# Binder notes: META domain-containing protein from Roseovarius

The binder covers a patch where several strands of the target meet nearby loops. The strands offer a greasy strip (Leu106, Val110, Ile115) edged with charge: Glu108, Asp121, Asp123 and Glu125 are acidic, and Lys36 is basic. Beside it, a loop presents Tyr73, Pro74 and Trp75, a largely aromatic surface.

The target is a META domain-containing protein from Roseovarius, and the sequence shown may be only one domain of it.

Target sequence: MKELAAIIAALLSLNTCQKDETVTAYGGMGSWQLSKVSNTQVQQNIVLQLGAHGDVSVITPCTVMTARQIAPYPWFQLDDVREYSRNCPPTSVDTRAVSTIRRATLVEVVGDVLILSTDNDFDLEFSRRN

The binder is a 78-residue minibinder made of helices. In the starting design, helix 1 lies along the strands and helix 2 reaches the aromatic loop.

Starting binder sequence: QDPRNRAKLFIFFPKFLKSFPGGKELFYVFKKKRRELGIESVEKIMELFREVAKEFGIIDDEEIEKILEEARKLLASQ

The two are predicted to dock like this:
């Protein structure tokens, strides 16, 4: 066990300067406003934030979810998911959006458009917040 | 071209490719080459996909053309 632990520690030391392979490094950095759910325009104030080191936040009026991206672009997968209630009940749209983001498996960014998609082709579209 | 249509196209290809052994690798090579060549038009993106997919050799030429036809239908339905 000690020899294996020493080998693992040495390998981790050699990999201290890893590139960010998530969509954040491929145009995804920043804040994104939900604009469409399954091609239907929505007006709910739902914000996806993509940060360094795979950091993810989803902010709705009544829920905050935090997570970390663990898959390389164009794949999308969240780990370390935490959800926090705010002082109000979430709407069904907000609940569905958070659930869909948790289940998304693909992501793409072109300019000011971000799309998350699930394995059963349920898409969320976002526009960049400026 | 329309950034939304380009984003839809890049979501479409991996959905199909993930069912093929080596499909993820094919898609990674395709995206890398598109970025290196600076290709932005839908038509050139589809031509690049054809070239990379033929070179990878994991999808029959006839199936490659079916994938491209489905991509054209997706973009035309806007």
């Amino acid at each position: 066990m000690k020899e294996l632990a020493a080998i693992i520690a040495a390998l981790l030391s050699l990999n201290t300067c890893q590139k960010d392979e998530t969509v954040t490094a491929y145009g995804g950095m920043g804040s994104w406003q939900l604009s469409k759910v399954s091609n239907t325009q929505v007006q709910q104030n739902i914000v996806l934030q993509l940060g360094a080191h795979g950091d993810v936040s989803v902010i709705t009026p009544c829920t905050v979810m935090t997570a970390r991206q663990i898959a390389p672009y164009p794949w999308f997968q969240l780990d370390d998911v935490r959800e926090y209630s705010r002082n109000c009940p979430p709407t069904s749209v907000d609940t569905r959006a958070v659930s869909t983001i948790r289940r998304a498996t693909l992501v793409e960014v072109v300019g000011d458009v971000l799309i998350l998609s699930t394995d059963n082709d349920f898409d969320l579209e976002f526009s960049r917040r400026n | 071209q329309d950034p939304r249509n380009r984003a839809k196209l890049f979501i479409f290809f991996p959905k199909f490719l993930k069912s093929f052994p080596g499909g993820k690798e094919l898609f990674y090579v395709f995206k890398k080459k598109r970025r290196e060549l600076g290709i932005e038009s839908v038509e050139k993106i589809m031509e690049l996909f054809r070239e990379v997919a033929k070179e990878f050799g994991i999808i029959d030429d006839e199936e490659i053309e079916k994938i491209l036809e489905e991509a054209r239908k997706l973009l035309a339905s806007q």

All structures and binding effects here come from computation; none has been measured. Each candidate is compared with the running best, the strongest predicted design so far, and replaces it only if predicted binding improves.

## I11F + K15T

Both replacements are in helix 1. Ile11 packs against target residues Leu106, Val107, Glu108, Ile115 and Ser117. Lys15 hydrogen-bonds to Ser117, packs on Leu106 and Asp121, and forms salt bridges with Asp121 and Asp123.

Predicted binding is weaker, and the starting design remains the running best. The model gives no reliable placement for either new side chain. Threonine has no charge to offer the two aspartates, which may contribute, but the effect of Phe11 can't be separated.

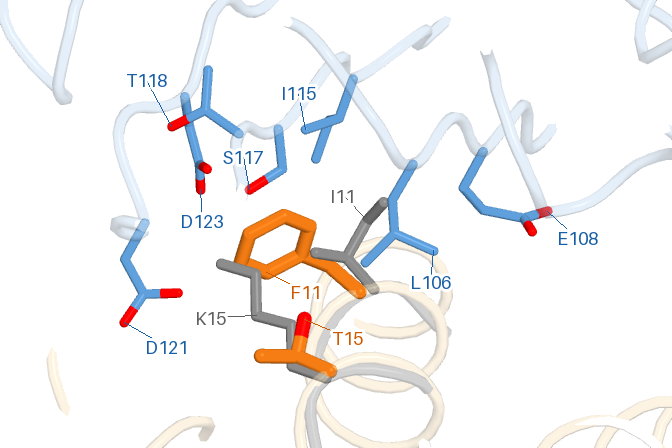
Binder replacements I11F and K15T near target residues Leu106, Glu108, Ile115, Ser117, Thr118, Asp121 and Asp123, modelled onto the earlier pose; old side chains are gray, new ones orange and target residues blue. In every panel, a dashed line is a polar contact in that particular model; the text counts only contacts that most of the models share.

## F27E

Phe27, in helix 2, packs on the target's Pro74. The replacement puts an acid there.

The change is predicted to diminish binding, so it is dropped. No new contacts can be read with confidence. A likely reason is that a charged glutamate is a poor substitute for a greasy ring beside proline and aromatic residues.

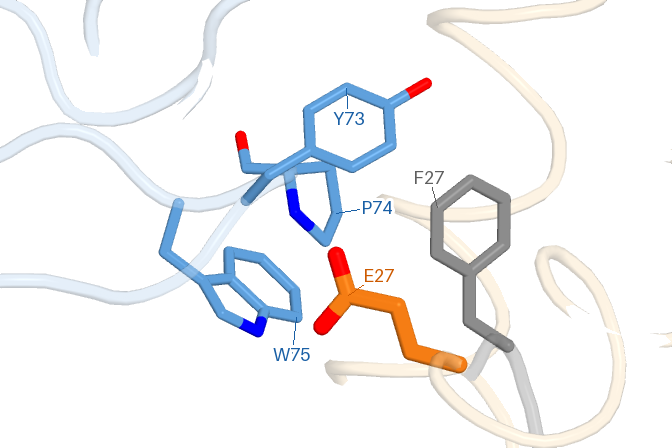
Binder replacement F27E beside target residues Tyr73, Pro74 and Trp75, modelled onto the earlier pose.

## F10L

Phe10, in helix 1, packs on Glu108 and Val110 of the target. Leucine is also greasy, but smaller and not aromatic.

Predicted binding is much stronger, and F10L enters the running best. Leu10 still packs on Glu108 but no longer on Val110. Fewer contacts don't explain a gain of this size.

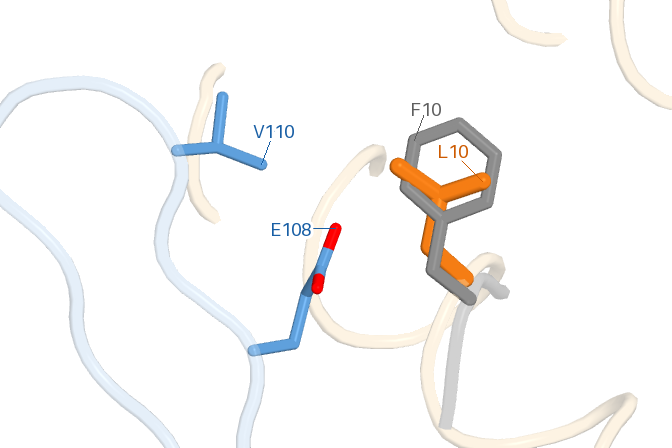
Binder replacement F10L near target residues Glu108 and Val110.

## A7F + K24M

Ala7 sits in helix 1 against the target's Val110 and Ile115. Lys24, in helix 2, packs on Trp75. This candidate enlarges the first side chain and removes the charge of the second.

The pair is predicted to be severely damaging, and the running best stands. Neither new side chain has a dependable pose. Phenylalanine may be too bulky where alanine fits closely, though K24M could share the blame.

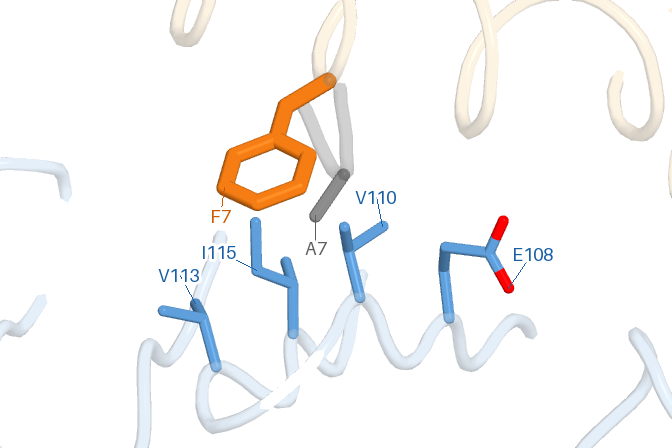
Binder replacement A7F near target residues Glu108, Val110, Val113 and Ile115.

## A7H + I58V

Ala7 again starts out against Val110 and Ile115. Ile58 lies in a binder loop and has no steady contact with the target.

Predicted binding is greatly reduced, and both replacements are discarded. The new contacts remain unresolved. Histidine is larger and more polar than alanine, a plausible mismatch with Val110 and Ile115, but the two changes were not tested apart.

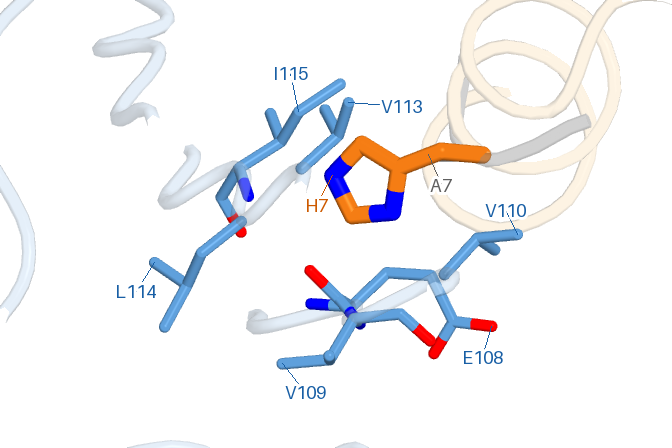
Binder replacement A7H near target residues Glu108, Val109, Val110, Val113, Leu114 and Ile115, modelled onto the earlier pose.

## R4Y + K18A

Arg4, near the start of helix 1, forms a salt bridge with the target's Glu125, hydrogen-bonds to Asn39 and packs on Lys36, despite their like charges. Lys18, further along the helix, forms a salt bridge with Asp119.

The pair is expected to reduce affinity sharply, so the running best is kept. The model doesn't settle on new contacts. Both replacements remove a positive charge that faces an acid, which probably matters, but their shares are unknown.

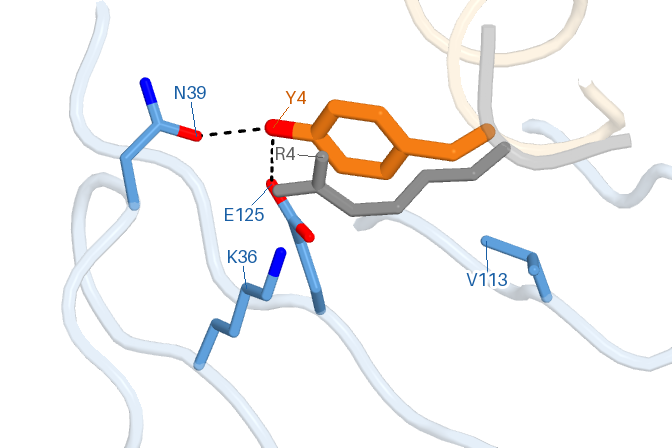
Binder replacement R4Y near target residues Lys36, Asn39, Val113 and Glu125.

## K15N

This candidate changes Lys15 alone. In the running best, Lys15 packs on the target's Leu106, hydrogen-bonds to Ser117 and forms a salt bridge with Asp123.

Predicted binding is far weaker, and Lys15 stays. Asparagine's contacts can't be assigned with confidence. It is polar but shorter and uncharged, so the likely loss is the attraction to the acidic edge.

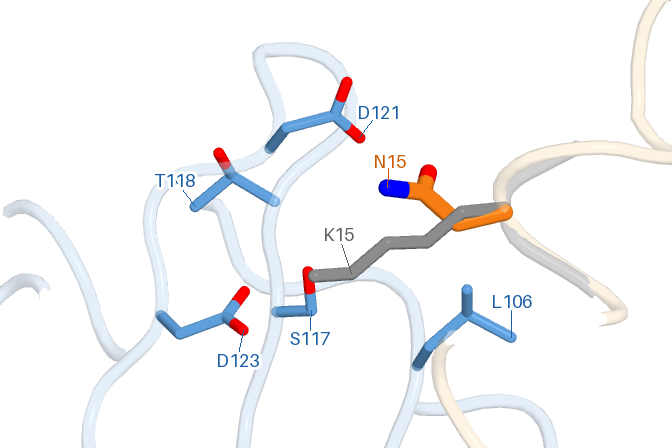
Binder replacement K15N near target residues Leu106, Ser117, Thr118, Asp121 and Asp123, modelled onto the earlier pose.

## L10V

Leu10, carried in the running best, packs on Glu108. Valine keeps the greasy character but is shorter.

This small trim is predicted to be highly damaging, and leucine is retained. There is no trustworthy view of Val10's contacts. The shorter side chain may simply cover less of Glu108.

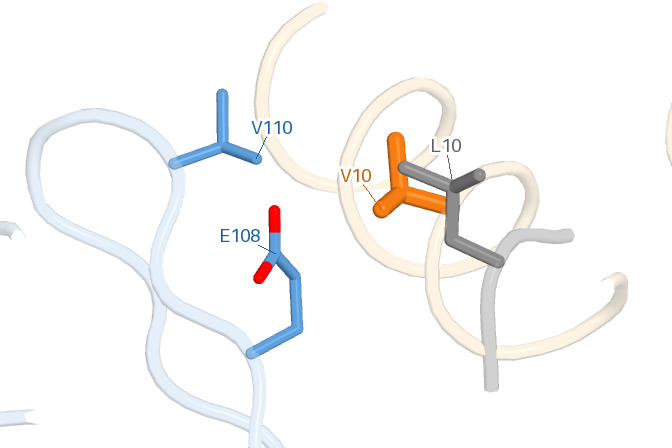
Binder replacement L10V near target residues Glu108 and Val110.

## P14A + K31T

Pro14, in helix 1, packs on the target's Trp75 and Leu106. Lys31, in helix 2, packs on Tyr73.

Together the replacements are predicted to boost binding, and both join the running best. Ala14 now packs on Pro74 and Leu106, Thr31 still packs on Tyr73, and the binder's unchanged Arg34 gains a hydrogen bond to Tyr73. Alanine generally suits a helix better than proline, which may help, but credit can't be divided between the two.

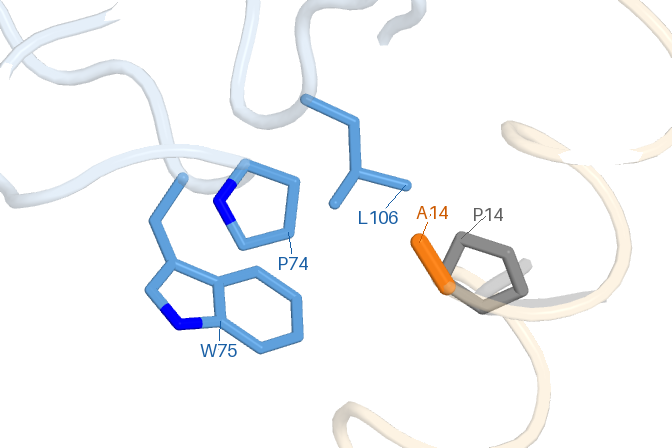
Binder replacement P14A near target residues Pro74, Trp75 and Leu106.

## A7M + K18S

Ala7 still packs on Val110 and Ile115. Lys18 now packs on the target's Trp75, hydrogen-bonds to Thr105 and forms a salt bridge with Asp119.

Predicted binding drops heavily, and neither replacement is kept. The new side chains have no clear pose. Methionine may crowd Ala7's site, while serine gives up the charge facing Asp119; either or both could be responsible.

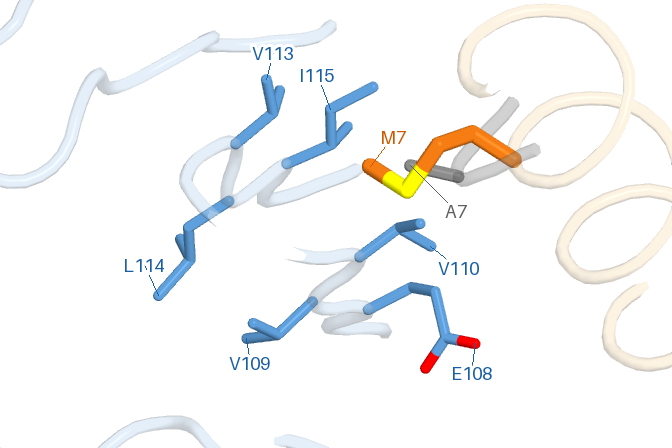
Binder replacement A7M near target residues Glu108, Val109, Val110, Val113, Leu114 and Ile115.

## A14W + K15N

Ala14 packs on the target's Pro74 and Leu106. Its neighbor Lys15 packs on Leu106, hydrogen-bonds to Ser117 and forms salt bridges with Asp121 and Asp123.

The combination is predicted to diminish binding severely, leaving the running best in place. The resulting contacts are uncertain. Losing Lys15's charge is a probable cause, since K15N alone also does large predicted harm; what Trp14 adds is unknown.

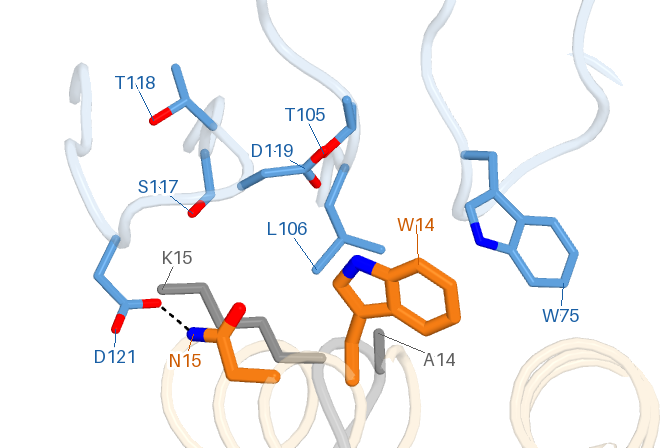
Binder replacements A14W and K15N near target residues Trp75, Thr105, Leu106, Ser117, Thr118, Asp119 and Asp121.

## R34K

Arg34, in helix 2, hydrogen-bonds to Tyr73 of the target. Lysine keeps the positive charge.

Predicted binding is weaker, so Arg34 stays for now. Lys34 makes no steady contact with the target, and the binder's Ala14 loses its packing on Pro74. The missing hydrogen bond to Tyr73 is the simplest explanation.

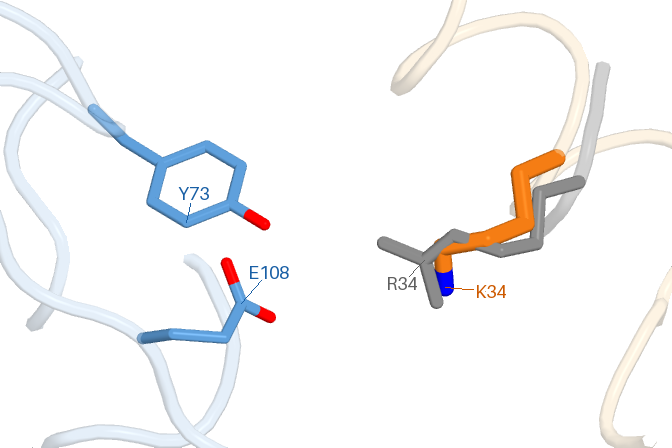
Binder replacement R34K near target residues Tyr73 and Glu108.

## L10W

Leu10 packs on Glu108. Tryptophan is a much larger, aromatic replacement.

It is predicted to reduce binding greatly and is not carried forward. Yet Trp10 still packs on Glu108, and other binder residues gain contacts: Phe27 with Trp75, Arg34 with Glu108 and Arg35 with Tyr73. Arg4 loses its packing on Lys36, and Ala14 its packing on Pro74. This mixed picture doesn't account for so large a drop.

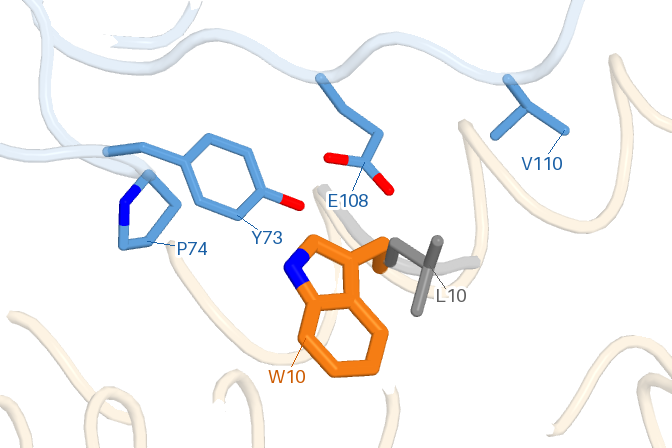
Binder replacement L10W near target residues Tyr73, Pro74, Glu108 and Val110.

## R6Y + K18R

Arg6, in helix 1, packs on the target's Val110. Lys18 packs on Trp75, hydrogen-bonds to Thr105 and forms a salt bridge with Asp119.

Predicted binding is essentially unchanged, and the running best keeps Arg6 and Lys18. Tyr6 still packs on Val110. Arg18 keeps the hydrogen bond and salt bridge but packs on Leu106 instead of Trp75. Preserving the charge at position 18 probably helps this pair to be tolerated.

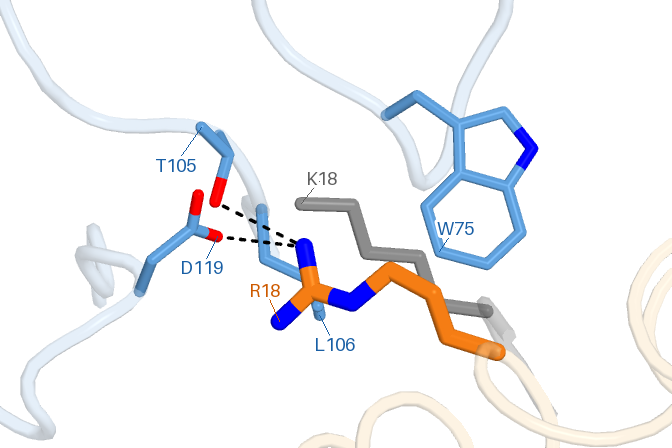
Binder replacement K18R near target residues Trp75, Thr105, Leu106 and Asp119.

## L10F + R34K

Leu10 packs on Glu108, and Arg34 hydrogen-bonds to Tyr73. This candidate restores the original phenylalanine at position 10 alongside lysine at 34.

The pair is predicted to be advantageous and becomes part of the running best. Phe10 packs on Pro74 and Glu108, while Lys34 forms a salt bridge with Glu108. Phe27, Tyr28 and Thr31 gain contacts on the aromatic loop, although Ile11, Ala14 and Lys15 each lose one. R34K alone is predicted to weaken binding, so its value seems to depend on its surroundings.

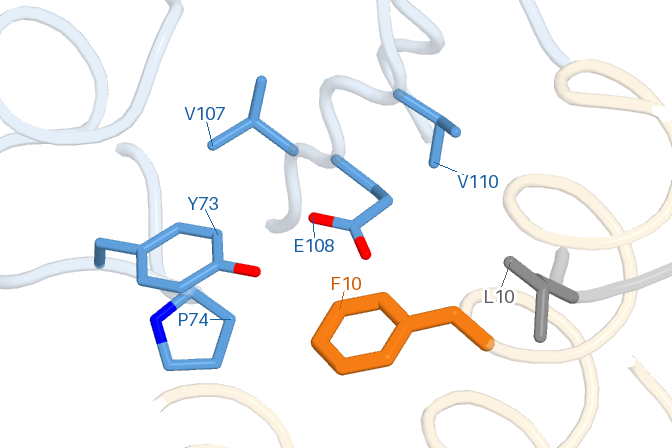
Binder replacement L10F near target residues Tyr73, Pro74, Val107, Glu108 and Val110.

## F56I

Phe56, in helix 3, packs on the target's Leu4, away from the main patch. Isoleucine is greasy but not aromatic.

Predicted binding is reduced, and Phe56 is kept. Ile56 has no steady contact with the target, though the binder's Arg35 gains packing on Tyr73. Loss of the Leu4 contact is a reasonable explanation.

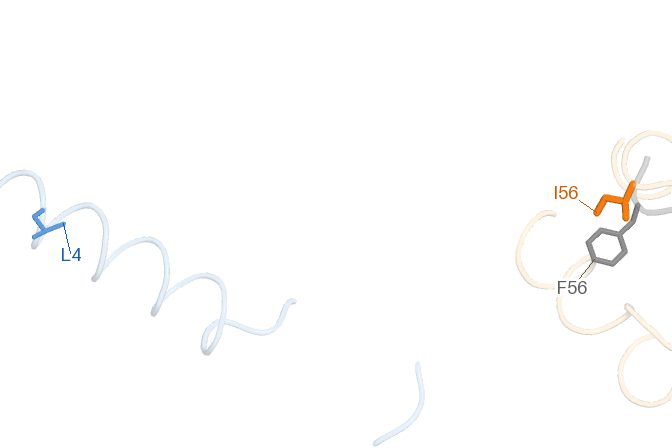
Binder replacement F56I near target residue Leu4.

## F10R + K24R

Phe10 packs on the target's Pro74 and Glu108. Lys24 packs on Trp75. Both positions receive arginine.

The pair is expected to enhance affinity and is adopted. Arg10 forms a salt bridge with Glu108 and a hydrogen bond to Tyr73; Arg24 still packs on Trp75. Lys15 loses its hydrogen bond to Ser117, and Lys34 its salt bridge with Glu108. The new charge pairing at Glu108 may favor Arg10, but K24R could also contribute.

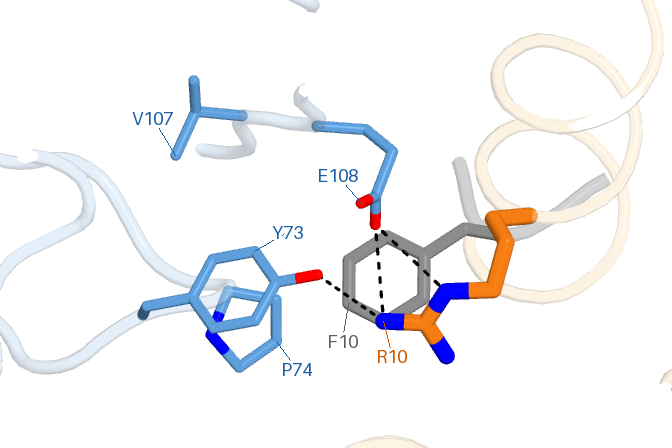
Binder replacement F10R near target residues Tyr73, Pro74, Val107 and Glu108.

## The overall best design

The last running best is the overall best. It carries F10R, P14A, K24R, K31T and R34K relative to the start, and its predicted binding is far stronger.

Final binder sequence: QDPRNRAKLRIFFAKFLKSFPGGRELFYVFTKKKRELGIESVEKIMELFREVAKEFGIIDDEEIEKILEEARKLLASQ

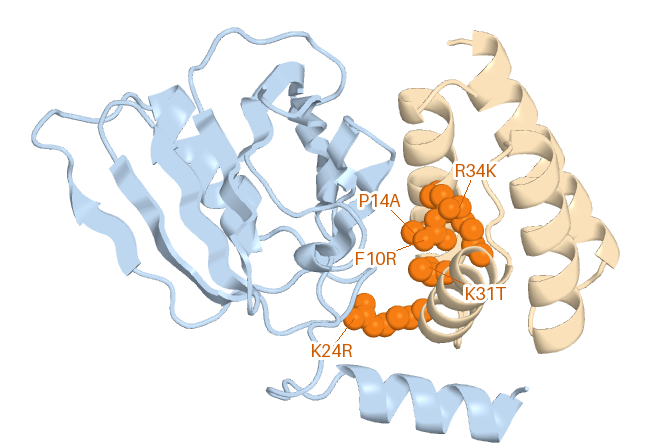
The whole final complex, with the target in pale blue, the binder in pale orange and the side chains that differ from the start as orange spheres.

## What this target wants from a binder

The predictions favor a helix 1 that is small and greasy at its center and positively charged toward the target's acids. Ala7 fits against Val110 and Ile115; phenylalanine, histidine and methionine there all coincide with large predicted losses, though always beside a second replacement. Ile11 covers Leu106, Glu108 and Ile115, and its one replacement is likewise untested alone.

Lys15 has the clearest charge requirement: asparagine alone is predicted to be very harmful near Asp121 and Asp123. A positive side chain also looks sensible at position 18, and Arg4 suits Glu125, with less certainty because those replacements came in pairs.

Position 10, facing Glu108, depends on context. Leucine beats phenylalanine in the starting design, while valine and tryptophan fare badly against leucine. Phenylalanine and then arginine appear in later improvements, each with a partner. Position 34 also resists a fixed rule: lysine is unfavorable alone but acceptable alongside Phe10.

For the Tyr73, Pro74 and Trp75 loop, the predictions favor greasy Phe27 over an acid, with Tyr28, Thr31 and Arg24 packing around it. Phe56 is worth keeping for its reach to Leu4. The main things to avoid are bulk at position 7, loss of charge at position 15 and an acid at position 27.